Target, a fibronectin type-III domain-containing protein from Marinifilum: MKNHWTIISKYMLLILMVCNFSSCDNDDTKELEVEIILNKVSYLEFYDSERYQFSWDVESEEHHDFKYSLLLGTTGDNLEVKAKNLEQKYYDVKELEVGTTYYWQVEVIHRGITKKSHISVYKVYDVNDNSLR

Starting antibody Fv: VH: EVQLVESGGGLVQPGGSLRLSCAASGFTFSSYVIHWVRQAPGKGLEWVARIIPSKGSTNYADSVKGRFTISADTSKNTAYLQMNSLRAEDTAVYYCARSDYDSLYGGLDYWGQGTLVTVSS VL: DIQMTQSPSSLSASVGDRVTITCRASQDINKYLAWYQQKPGKAPKLLIYSADTLESGVPSRFSGSGSGTDFTLTISSLQPEDFATYYCQQVNRKLWTFGQGTKVEIK

Predicted starting complex, target first:
């Protein structure tokens, strides 16, 4: 089968040809740059909801309606999709194992193109023993 | 519009009991959490207890745990605070207040006018 | 229990002054902090939640900042109706706790 690279290359060539043919020579090589900033994981106790909130910010020169995915794992090289198609820049995880170190990462998605953040680390402490901070 | 009306305050002897009521109106009771907050004369605010009326789930401050019971009657849009084994330090104005159940960041956005409880010989 | 400590306990100020009140949590509470205003004989009024989000109907001269353990309430230009006692409150842990209060008085 023609691989995905060949198909992608054809679309990129077509886009360039359409731009040149239609005289849209306004710096077609300019690309969206996105900076993904991972925030400190926050813990919340609210009656019957214990939550670990993973949140992030996105800086971009151009405004877009981004979608997000949260990836989470217990090793830095095997993160799994925990949540996808997020419209908000946060996701609440209800259950994490005390004493476990988690690795997490955010994917920003725009028009089928993704960009991954750096991987951040969160170790789950026993919040009932906060006197040992 | 939104109203929280406390009642049931009064004078009680140490070791006695008293039941406070918080009648709510003007909002969807099941969408909110009902709290009791007290203020001793000339002192600051102390959070006492809360209930999620739709679930019956409760939490208490350590200072009242085992002595006070918060409850709710969703058919009457009313929360209650049963106070047993009262002590002089329980003397305060008792406010009922609400927080939005769906807002994890929200504070107490509406308060009643309070009811005075005096525990004295 | 998370202890909330306000500074100062009281202050005197004139109309038009910039007023700053601080609140310190004994543990990290992220942004789960609210500010209240209370006038004598009245119930408290919510000013700010989530550390920096102004409640609807609160004048824009009020602002909040901070996260973690250190928080600030600022009144950019004090008005006659702002003489009151101010409280911070953490809502991060099950046992909600208030600061001891800061009384703002007329100089």
């Amino acid at each position: 089968m023609k691989n995905h690279w060949t198909i992608i290359s054809k679309y990129m060539l077509l886009i360039l040809m359409v731009c040149n043919f239609s005289s849209c020579d306004n710096d077609d090589t300019k690309e969206l740059e996105v900076e993904i900033i991972l925030n400190k994981v926050s813990y919340l106790e609210f009656y019957d909801s214990e939550r670990y909130q993973f949140s992030w910010d996105v800086e971009s020169e151009e405004h877009h309606d981004f979608k997000y995915s949260l990836l989470l794992g217990t090793t830095g090289d095997n993160l799994e999709v925990k949540a996808k198609n997020l419209e908000q820049k946060y996701y609440d995880v209800k259950e994490l194992e005390v004493g476990t170190t988690y690795y997490w990462q955010v994917e920003v998605i725009h028009r089928g193109i993704t960009k991954k953040s750096h991987i951040s680390v969160y170790k789950v402490y026993d919040v009932n023993d906060n006197s040992l901070r | 519009e939104v109203q929280l009306v406390e009642s049931g305050g009064g004078l009680v002897q140490p070791g006695g009991s008293l039941r406070l009521s918080c009648a709510a109106s003007g909002f969807t009771f099941s969408s909110y959490v009902i709290h009791w907050v007290r203020q001793a004369p000339g002192k600051g605010l102390e959070w006492v207890a809360r209930i999620i009326p739709s679930k019956g789930s409760t939490n208490y401050a350590d200072s009242v745990k085992g002595r006070f019971t918060i409850s709710a009657d969703t058919s009457k849009n009313t929360a209650y605070l049963q106070m047993n084994s009262l002590r002089a330090e329980d003397t305060a104005v008792y406010y009922c207040a609400r927080s939005d159940y769906d807002s994890l960041y929200g504070g107490l956005d509406y308060w009643g006018q309070g009811t005075l409880v005096t525990v004295s010989s | 229990d998370i202890q909330m400590t306000q500074s100062p306990s009281s202050l005197s100020a004139s109309v038009g002054d910039r007023v700053t009140i601080t609140c310190r949590a004994s543990q990290d509470i992220n942004k789960y902090l609210a500010w209240y205003q209370q006038k004598p004989g009245k119930a408290p009024k919510l000013l700010i939640y989530s550390a920096d989000t102004l409640e609807s109907g609160v004048p824009s001269r009020f602002s909040g900042s901070g996260s973690g353990t250190d928080f600030t309430l600022t009144i950019s230009s004090l008005q006659p109706e702002d003489f009151a006692t101010y409280y911070c409150q953490q809502v991060n842990r099950k046992l909600w706790t208030f600061g001891q209060g800061t009384k703002v008085e007329i100089k």

The site centres on target strand residues S42 to F46, the flanking loop residues K40, Y47 and D48, and nearby Q53. At the start, VL lies along the strand, with CDR-L3 hydrogen-bonding to its backbone, while VH covers Y47 and D48 with CDR-H2 and reaches L44, F46 and Q53 with CDR-H3. Binder residues are labelled VH or VL and numbered sequentially along each chain; unlabelled residues belong to the target.

All structures and outcomes here are computed predictions, untested by experiment. Each candidate is built from and compared with the parent, the best design so far.

Candidate 1 is VH Y105K + VL Y32F. In CDR-H3, VH Y105 hydrogen-bonds to Q53; in CDR-L1, VL Y32 hydrogen-bonds to S42 and rests on L44. The candidate is a better predicted binder and becomes the parent. VL F32 stays on L44, VL N30 takes over the bond to S42, and VH K105 has no lasting contact. Both hydroxyls seem dispensable, but the contacts do not explain the gain.

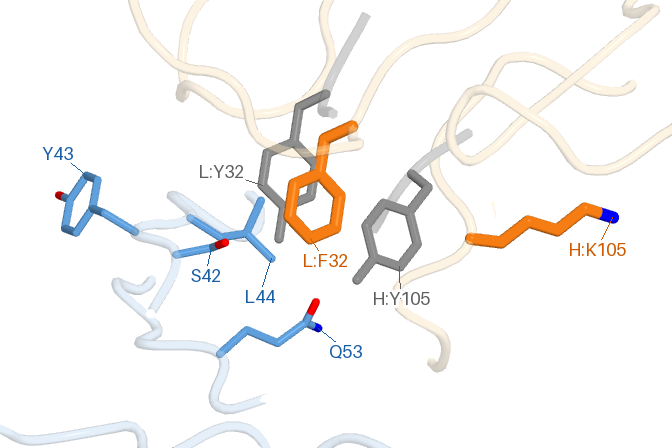
VL Y32F + VH Y105K near S42, L44 and Q53, with old side chains gray, new ones orange and target residues blue. Throughout, dashed lines are the polar contacts of just the one model drawn; a bond that most other predictions lack is treated as absent in the text.

Candidate 2 is VH V33L + VH R50K. VH V33 (CDR-H1) and VH R50 (CDR-H2) both lie against Y47, and the arginine also bonds to its backbone. This scores far below the parent, with no reliable placement on the target. A longer leucine may crowd Y47, or lysine may miss the fit of arginine's flat guanidinium group.

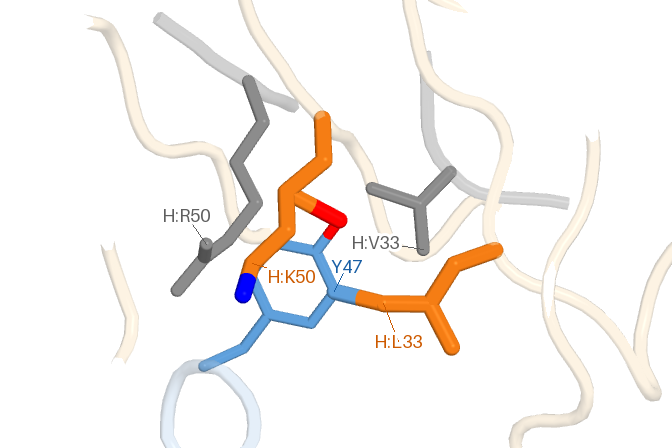
VH V33L + VH R50K beside Y47.

Candidate 3, VL R93Y + VL K94N, changes CDR-L3. VL R93 touches Y43 and E45, while VL K94 lies against E45 and bonds to it through its own backbone. Predicted binding is far poorer and the pose is uncertain. Removing both positive charges beside a glutamate is a plausible cause.

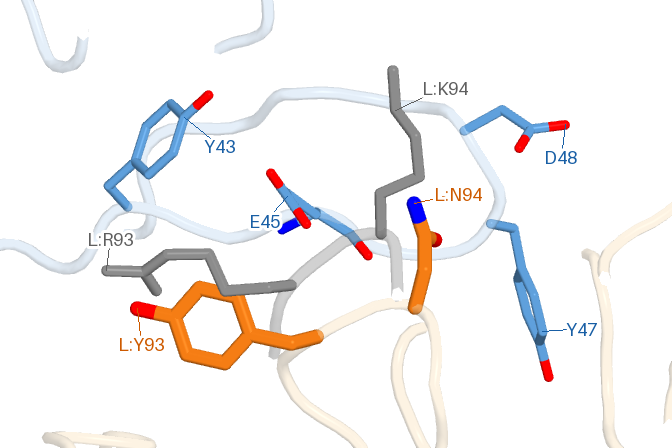
VL R93Y + VL K94N near Y43, E45, Y47 and D48.

Candidate 4 is VL F32H + VL N92M. VL F32 rests on L44; VL N92 bonds to the Y43 backbone and pairs backbone to backbone with E45. It scores far above the parent and replaces it. VL H32 keeps L44 and hydrogen-bonds to S42 and the Y43 backbone, while VL M92 packs against Y43 and retains the E45 pairing. In CDR-H3, VH L104 leaves L44 and F46, and VH S103 now touches F46 and bonds to Q53 and D92. A compact, polar ring probably suits this mixed surface, though neither substitution can be credited alone.

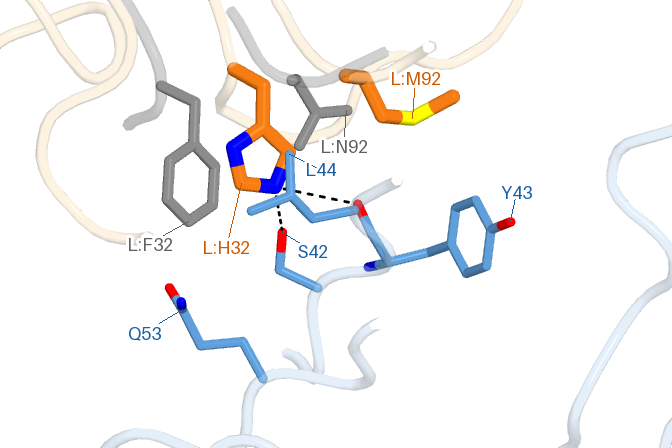
VL F32H + VL N92M near S42, Y43, L44 and Q53.

Candidate 5 is VL K31N + VL H32Y. VL K31 has no stable contact, whereas VL H32 engages S42, Y43 and L44. The result is a much poorer predicted binder. VL N31 stays unengaged, and VL Y32 keeps L44 but bonds to Q53 instead of S42 and Y43. VH S103 loses F46 and Q53, perhaps displaced by the longer ring, and VH S57 loses its bond to D48.

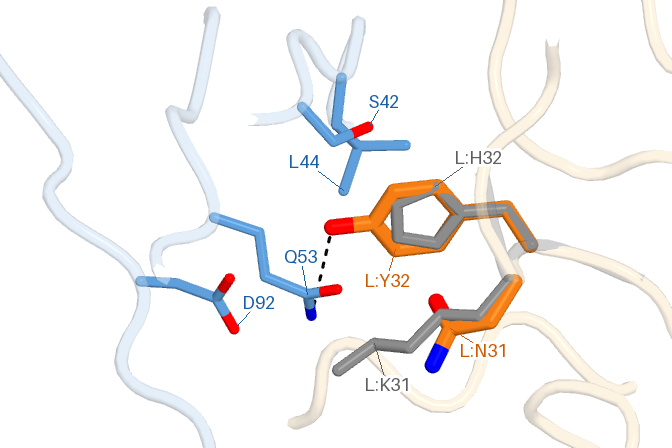
VL K31N + VL H32Y near S42, L44, Q53 and D92, with the old binder laid onto the new pose.

Candidate 6, VL H32I + VL K94R, replaces the same histidine and the lysine lying against E45. It falls far below the parent, and no dependable pose emerges. Isoleucine cannot make histidine's side-chain hydrogen bonds, a likely cost, although the bulkier arginine may contribute.

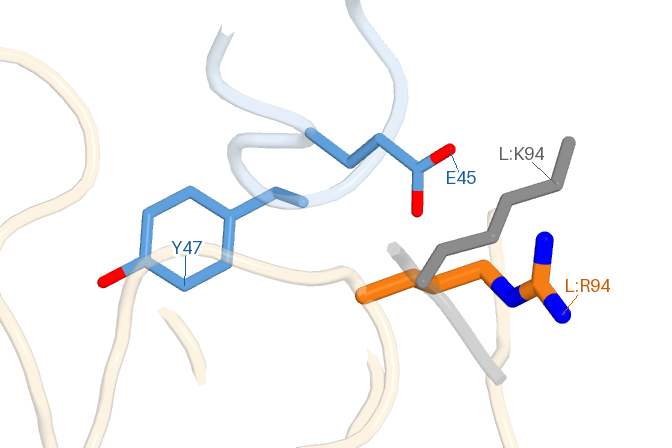
VL K94R near E45 and Y47.

Candidate 7 is VL Q27H + VL R93H. VL Q27 (CDR-L1) only grazes V127 and N130. VL R93 forms a salt bridge with E45 and bonds to N128 and the V127 backbone. This is a poorer predicted binder. VL H27 touches R133, and VL H93 keeps only its packing on E45. Shorter and mostly neutral, histidine probably lacks the reach and charge needed there.

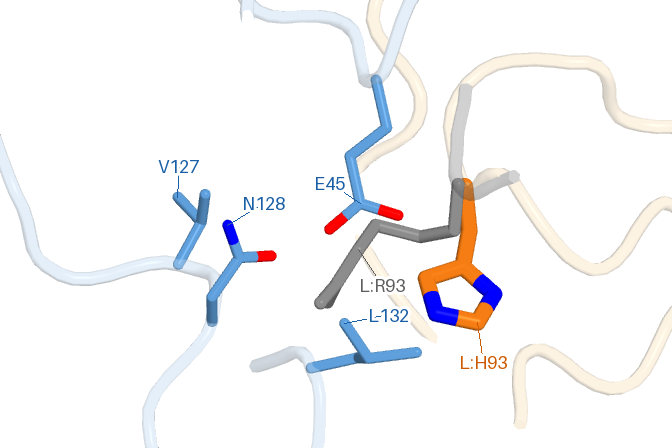
VL R93H near E45, V127, N128 and L132.

Candidate 8 is VH R50K + VH N59D + VH L104M. VH R50 lies against Y47, VH N59 (CDR-H2) brushes it, and VH L104 rests on Y90. The combination scores well below the parent. VH K50 and VH D59 make no lasting contact, and VH M104 shifts to L44 and R51. VH Y101 and VH S103 leave F46, and the serine loses Q53, suggesting that CDR-H3 is unseated.

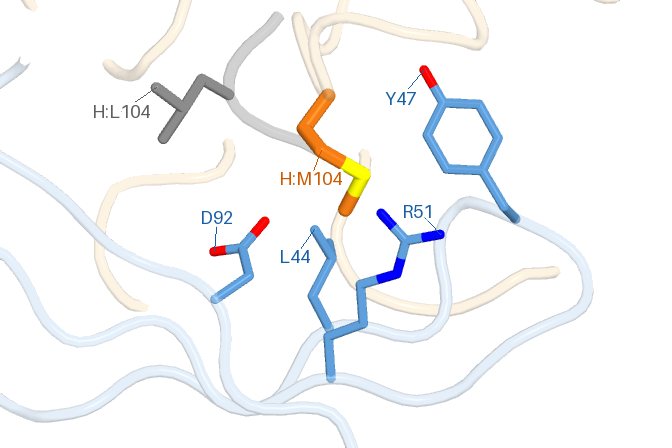
VH L104M near L44, Y47, R51 and D92, with the old binder laid onto the new pose.

Candidate 9 is VH S99A + VL H32Y. VH S99 (CDR-H3) hydrogen-bonds to Y47, and VL H32 bonds to S42 and Y43. Predicted binding drops sharply, leaving the placement unresolved. Alanine lacks the hydroxyl for Y47, and tyrosine may fit the histidine's space poorly.

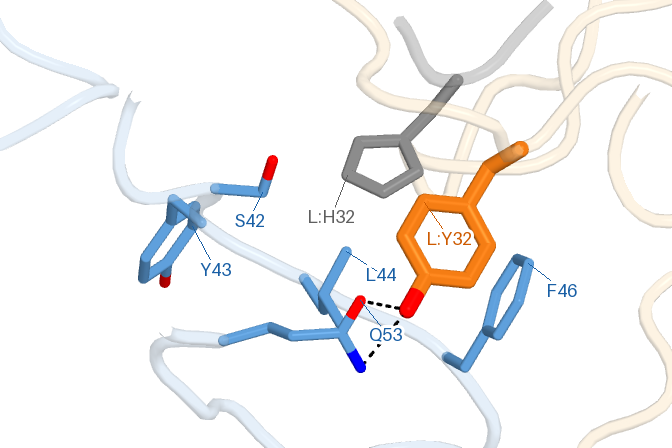
VL H32Y near S42, Y43, L44, F46 and Q53.

Candidate 10 is VH K55V + VL N30I + VL R93T. VH K55 skims D48, VL N30 touches S42, and VL R93 pairs with E45. It scores far below the parent, without a trustworthy pose. Short, branched side chains replace polar ones, and the loss of positive charge near D48 and E45 may matter.

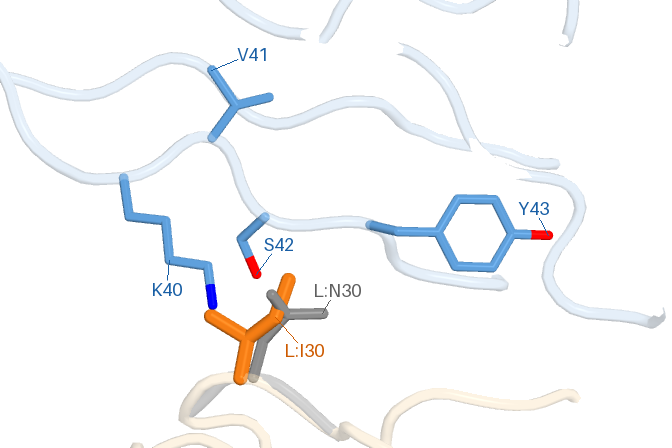
VL N30I near K40 to Y43, with the variant laid onto the parent's pose.

Candidate 11, VH R50K + VH S57R, alters CDR-H2, where VH R50 touches Y47 and VH S57 hydrogen-bonds to D48. This is a far poorer predicted binder whose position remains uncertain. Arginine complements D48 in charge but may be too large for the serine's place; the lysine could equally be responsible.

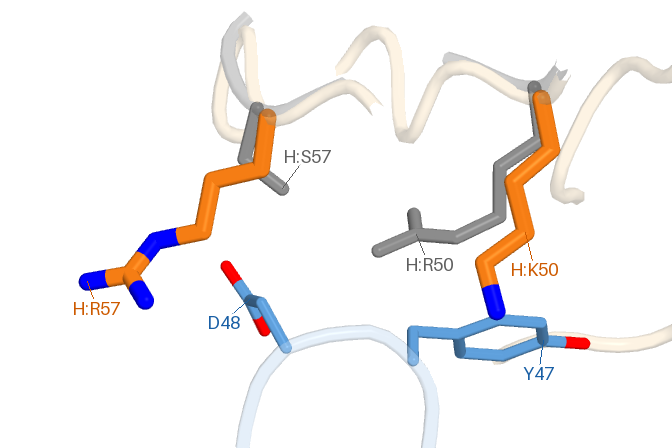
VH R50K + VH S57R near Y47 and D48, with the variant laid onto the parent's pose.

Candidate 12, VL H32Y + VL M92N, restores the starting residues where histidine engages S42 to L44 and methionine packs against Y43. It lands far below the parent. VL Y32 bonds to S42 and VL N92 to the Y43 backbone, much as at the start. VH L104 returns to L44 and F46, while VH S103 loses F46, Q53 and D92. This suggests that the VL pair helps determine how CDR-H3 sits.

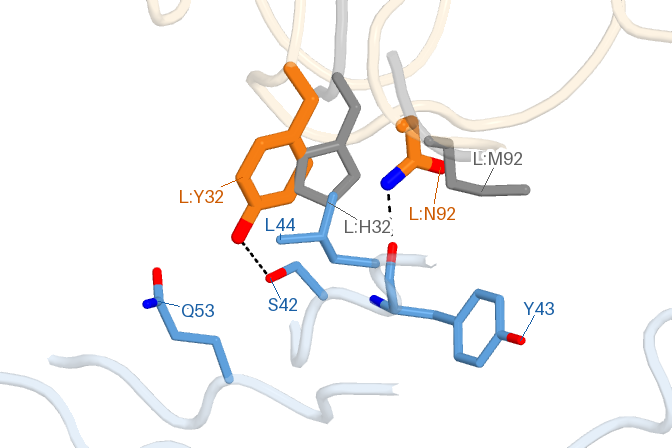
VL H32Y + VL M92N near S42, Y43, L44 and Q53.

Candidate 13 is VH R50K + VH D102E + VH S103K. VH R50 touches Y47, VH D102 lightly brushes F46 and Y90, and VH S103 sits on F46, bonded to Q53 and D92. The candidate scores much lower and has no reliable pose. Lysine may not fit the serine's niche, though VH R50K also recurs among the large losses, never on its own.

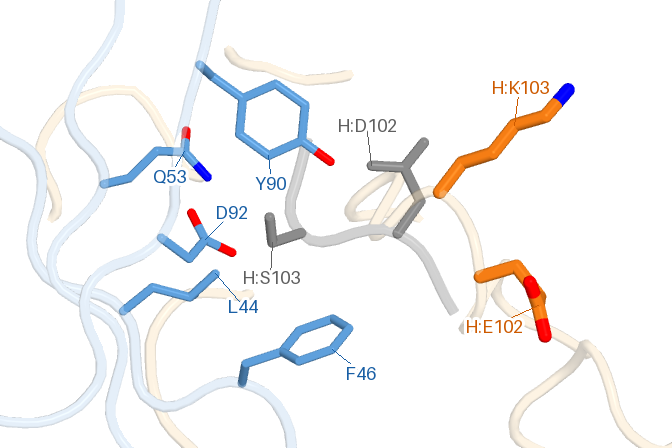
VH D102E + VH S103K near F46, Q53, Y90 and D92, with the variant laid onto the parent's pose.

Candidate 14 is VH V33S + VH S57G. The valine packs against Y47 and the serine bonds to D48. Predicted binding is much poorer, and the complex is poorly defined. Shrinking both side chains probably gives up hydrophobic cover on Y47 and a hydrogen bond to D48.

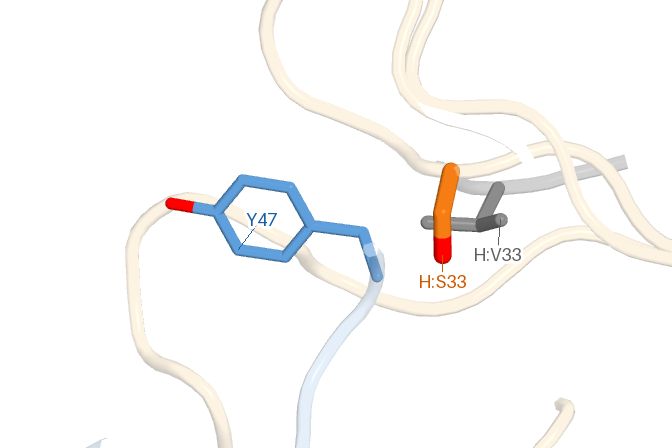
VH V33S beside Y47.

Candidate 15 is VH L104P + VL H32Y. VH L104 rests on Y90, and VL H32 spans S42 to L44. It scores far below the parent. VH P104 moves to F46 and Y47, VL Y32 again trades S42 and Y43 for Q53, and VH S103 loses F46 and Q53. The tyrosine may compete for Q53, while proline may reshape the loop.

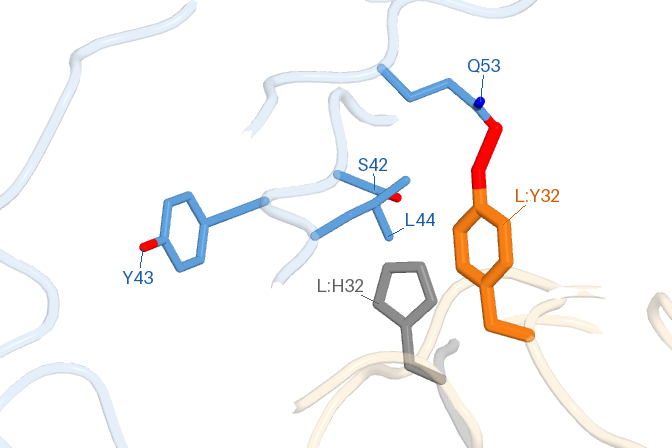
VL H32Y near S42, Y43, L44 and Q53.

Candidate 16 is VH N59K + VH L104Y + VL R93H. The old residues respectively graze Y47, rest on Y90 and form a salt bridge with E45. The outcome is a far poorer predicted binder with no settled placement. Losing the arginine's charge is one possible cause, and a rigid ring crowding CDR-H3 is another.

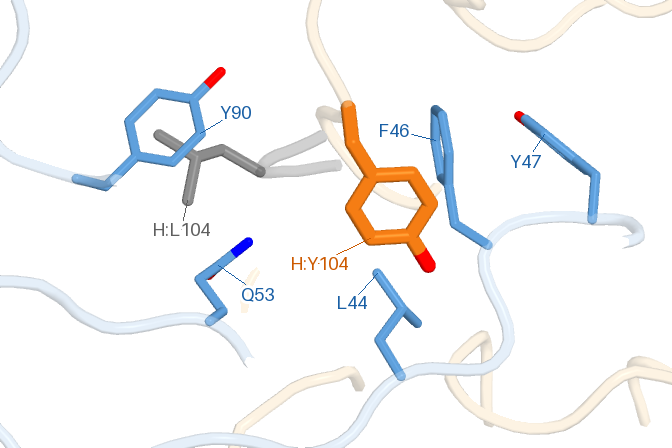
VH L104Y near F46, Y47, Q53 and Y90, with the variant laid onto the parent's pose.

Candidate 17 is VH L104K + VH G107K + VL K31Y. VH L104 rests on Y90, while VH G107 (CDR-H3) and VL K31 have no stable contact. It scores above the parent and is carried forward. VL Y31 packs against and hydrogen-bonds to Q53 and S55, VH K104 lies across Q53, S55 and Y90, and VH K107 stays unengaged. VH D102 gains a bond to Y90 and VL N30 one to the K40 backbone, though VL H32 loses its Y43 bond and VH Y101 leaves F46. Wider coverage of this polar patch plausibly explains the gain, which cannot be assigned to one substitution.

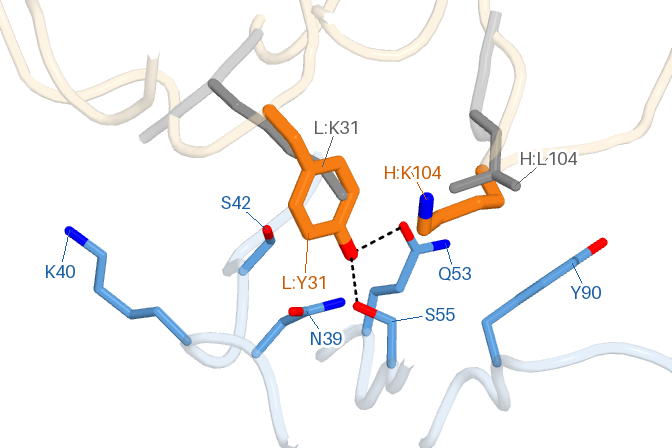
VL K31Y + VH L104K near S42, Q53, S55 and Y90.

Candidate 17 is the best design overall, a far better predicted binder than the start, with a confidently modelled interface. It carries VH L104K + VH Y105K + VH G107K + VL K31Y + VL Y32H + VL N92M.

Final sequence: VH: EVQLVESGGGLVQPGGSLRLSCAASGFTFSSYVIHWVRQAPGKGLEWVARIIPSKGSTNYADSVKGRFTISADTSKNTAYLQMNSLRAEDTAVYYCARSDYDSKKGKLDYWGQGTLVTVSS VL: DIQMTQSPSSLSASVGDRVTITCRASQDINYHLAWYQQKPGKAPKLLIYSADTLESGVPSRFSGSGSGTDFTLTISSLQPEDFATYYCQQVMRKLWTFGQGTKVEIK

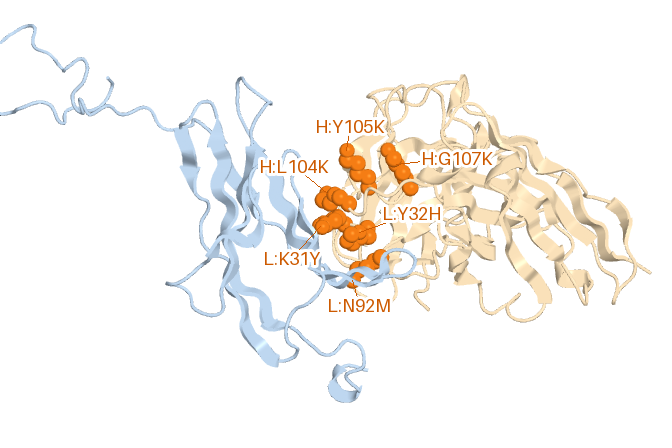
The final complex, with the target pale blue, the binder pale orange and side chains that differ from the start as orange spheres.

Along the strand, the predictions favor a compact polar ring, VL H32, at S42 and L44, together with VL M92. Backbone bonds from VL M92 and VL K94 hold E45, with long, positive side chains at VL 93 and 94 beside it. VL D28 and VL N30 supply charge and hydrogen bonding at K40.

Around Y47, they favor close packing from VH V33, VH R50, VH I52, VH Y101 and VL W96, plus a hydroxyl at VH S99. D48 takes a small hydrogen-bond donor, VH S57, and a positive charge, VH K55. The patch formed by Q53, S55, Y90 and D92 suits polar partners: small VH S103, acidic VH D102, long VH K104 and aromatic VL Y31.

The changes to avoid, all seen only in combinations, are replacing VL H32 with tyrosine or isoleucine, removing positive charge near E45, swapping VH R50 for lysine, and resizing VH V33, VH S57 or VH S103.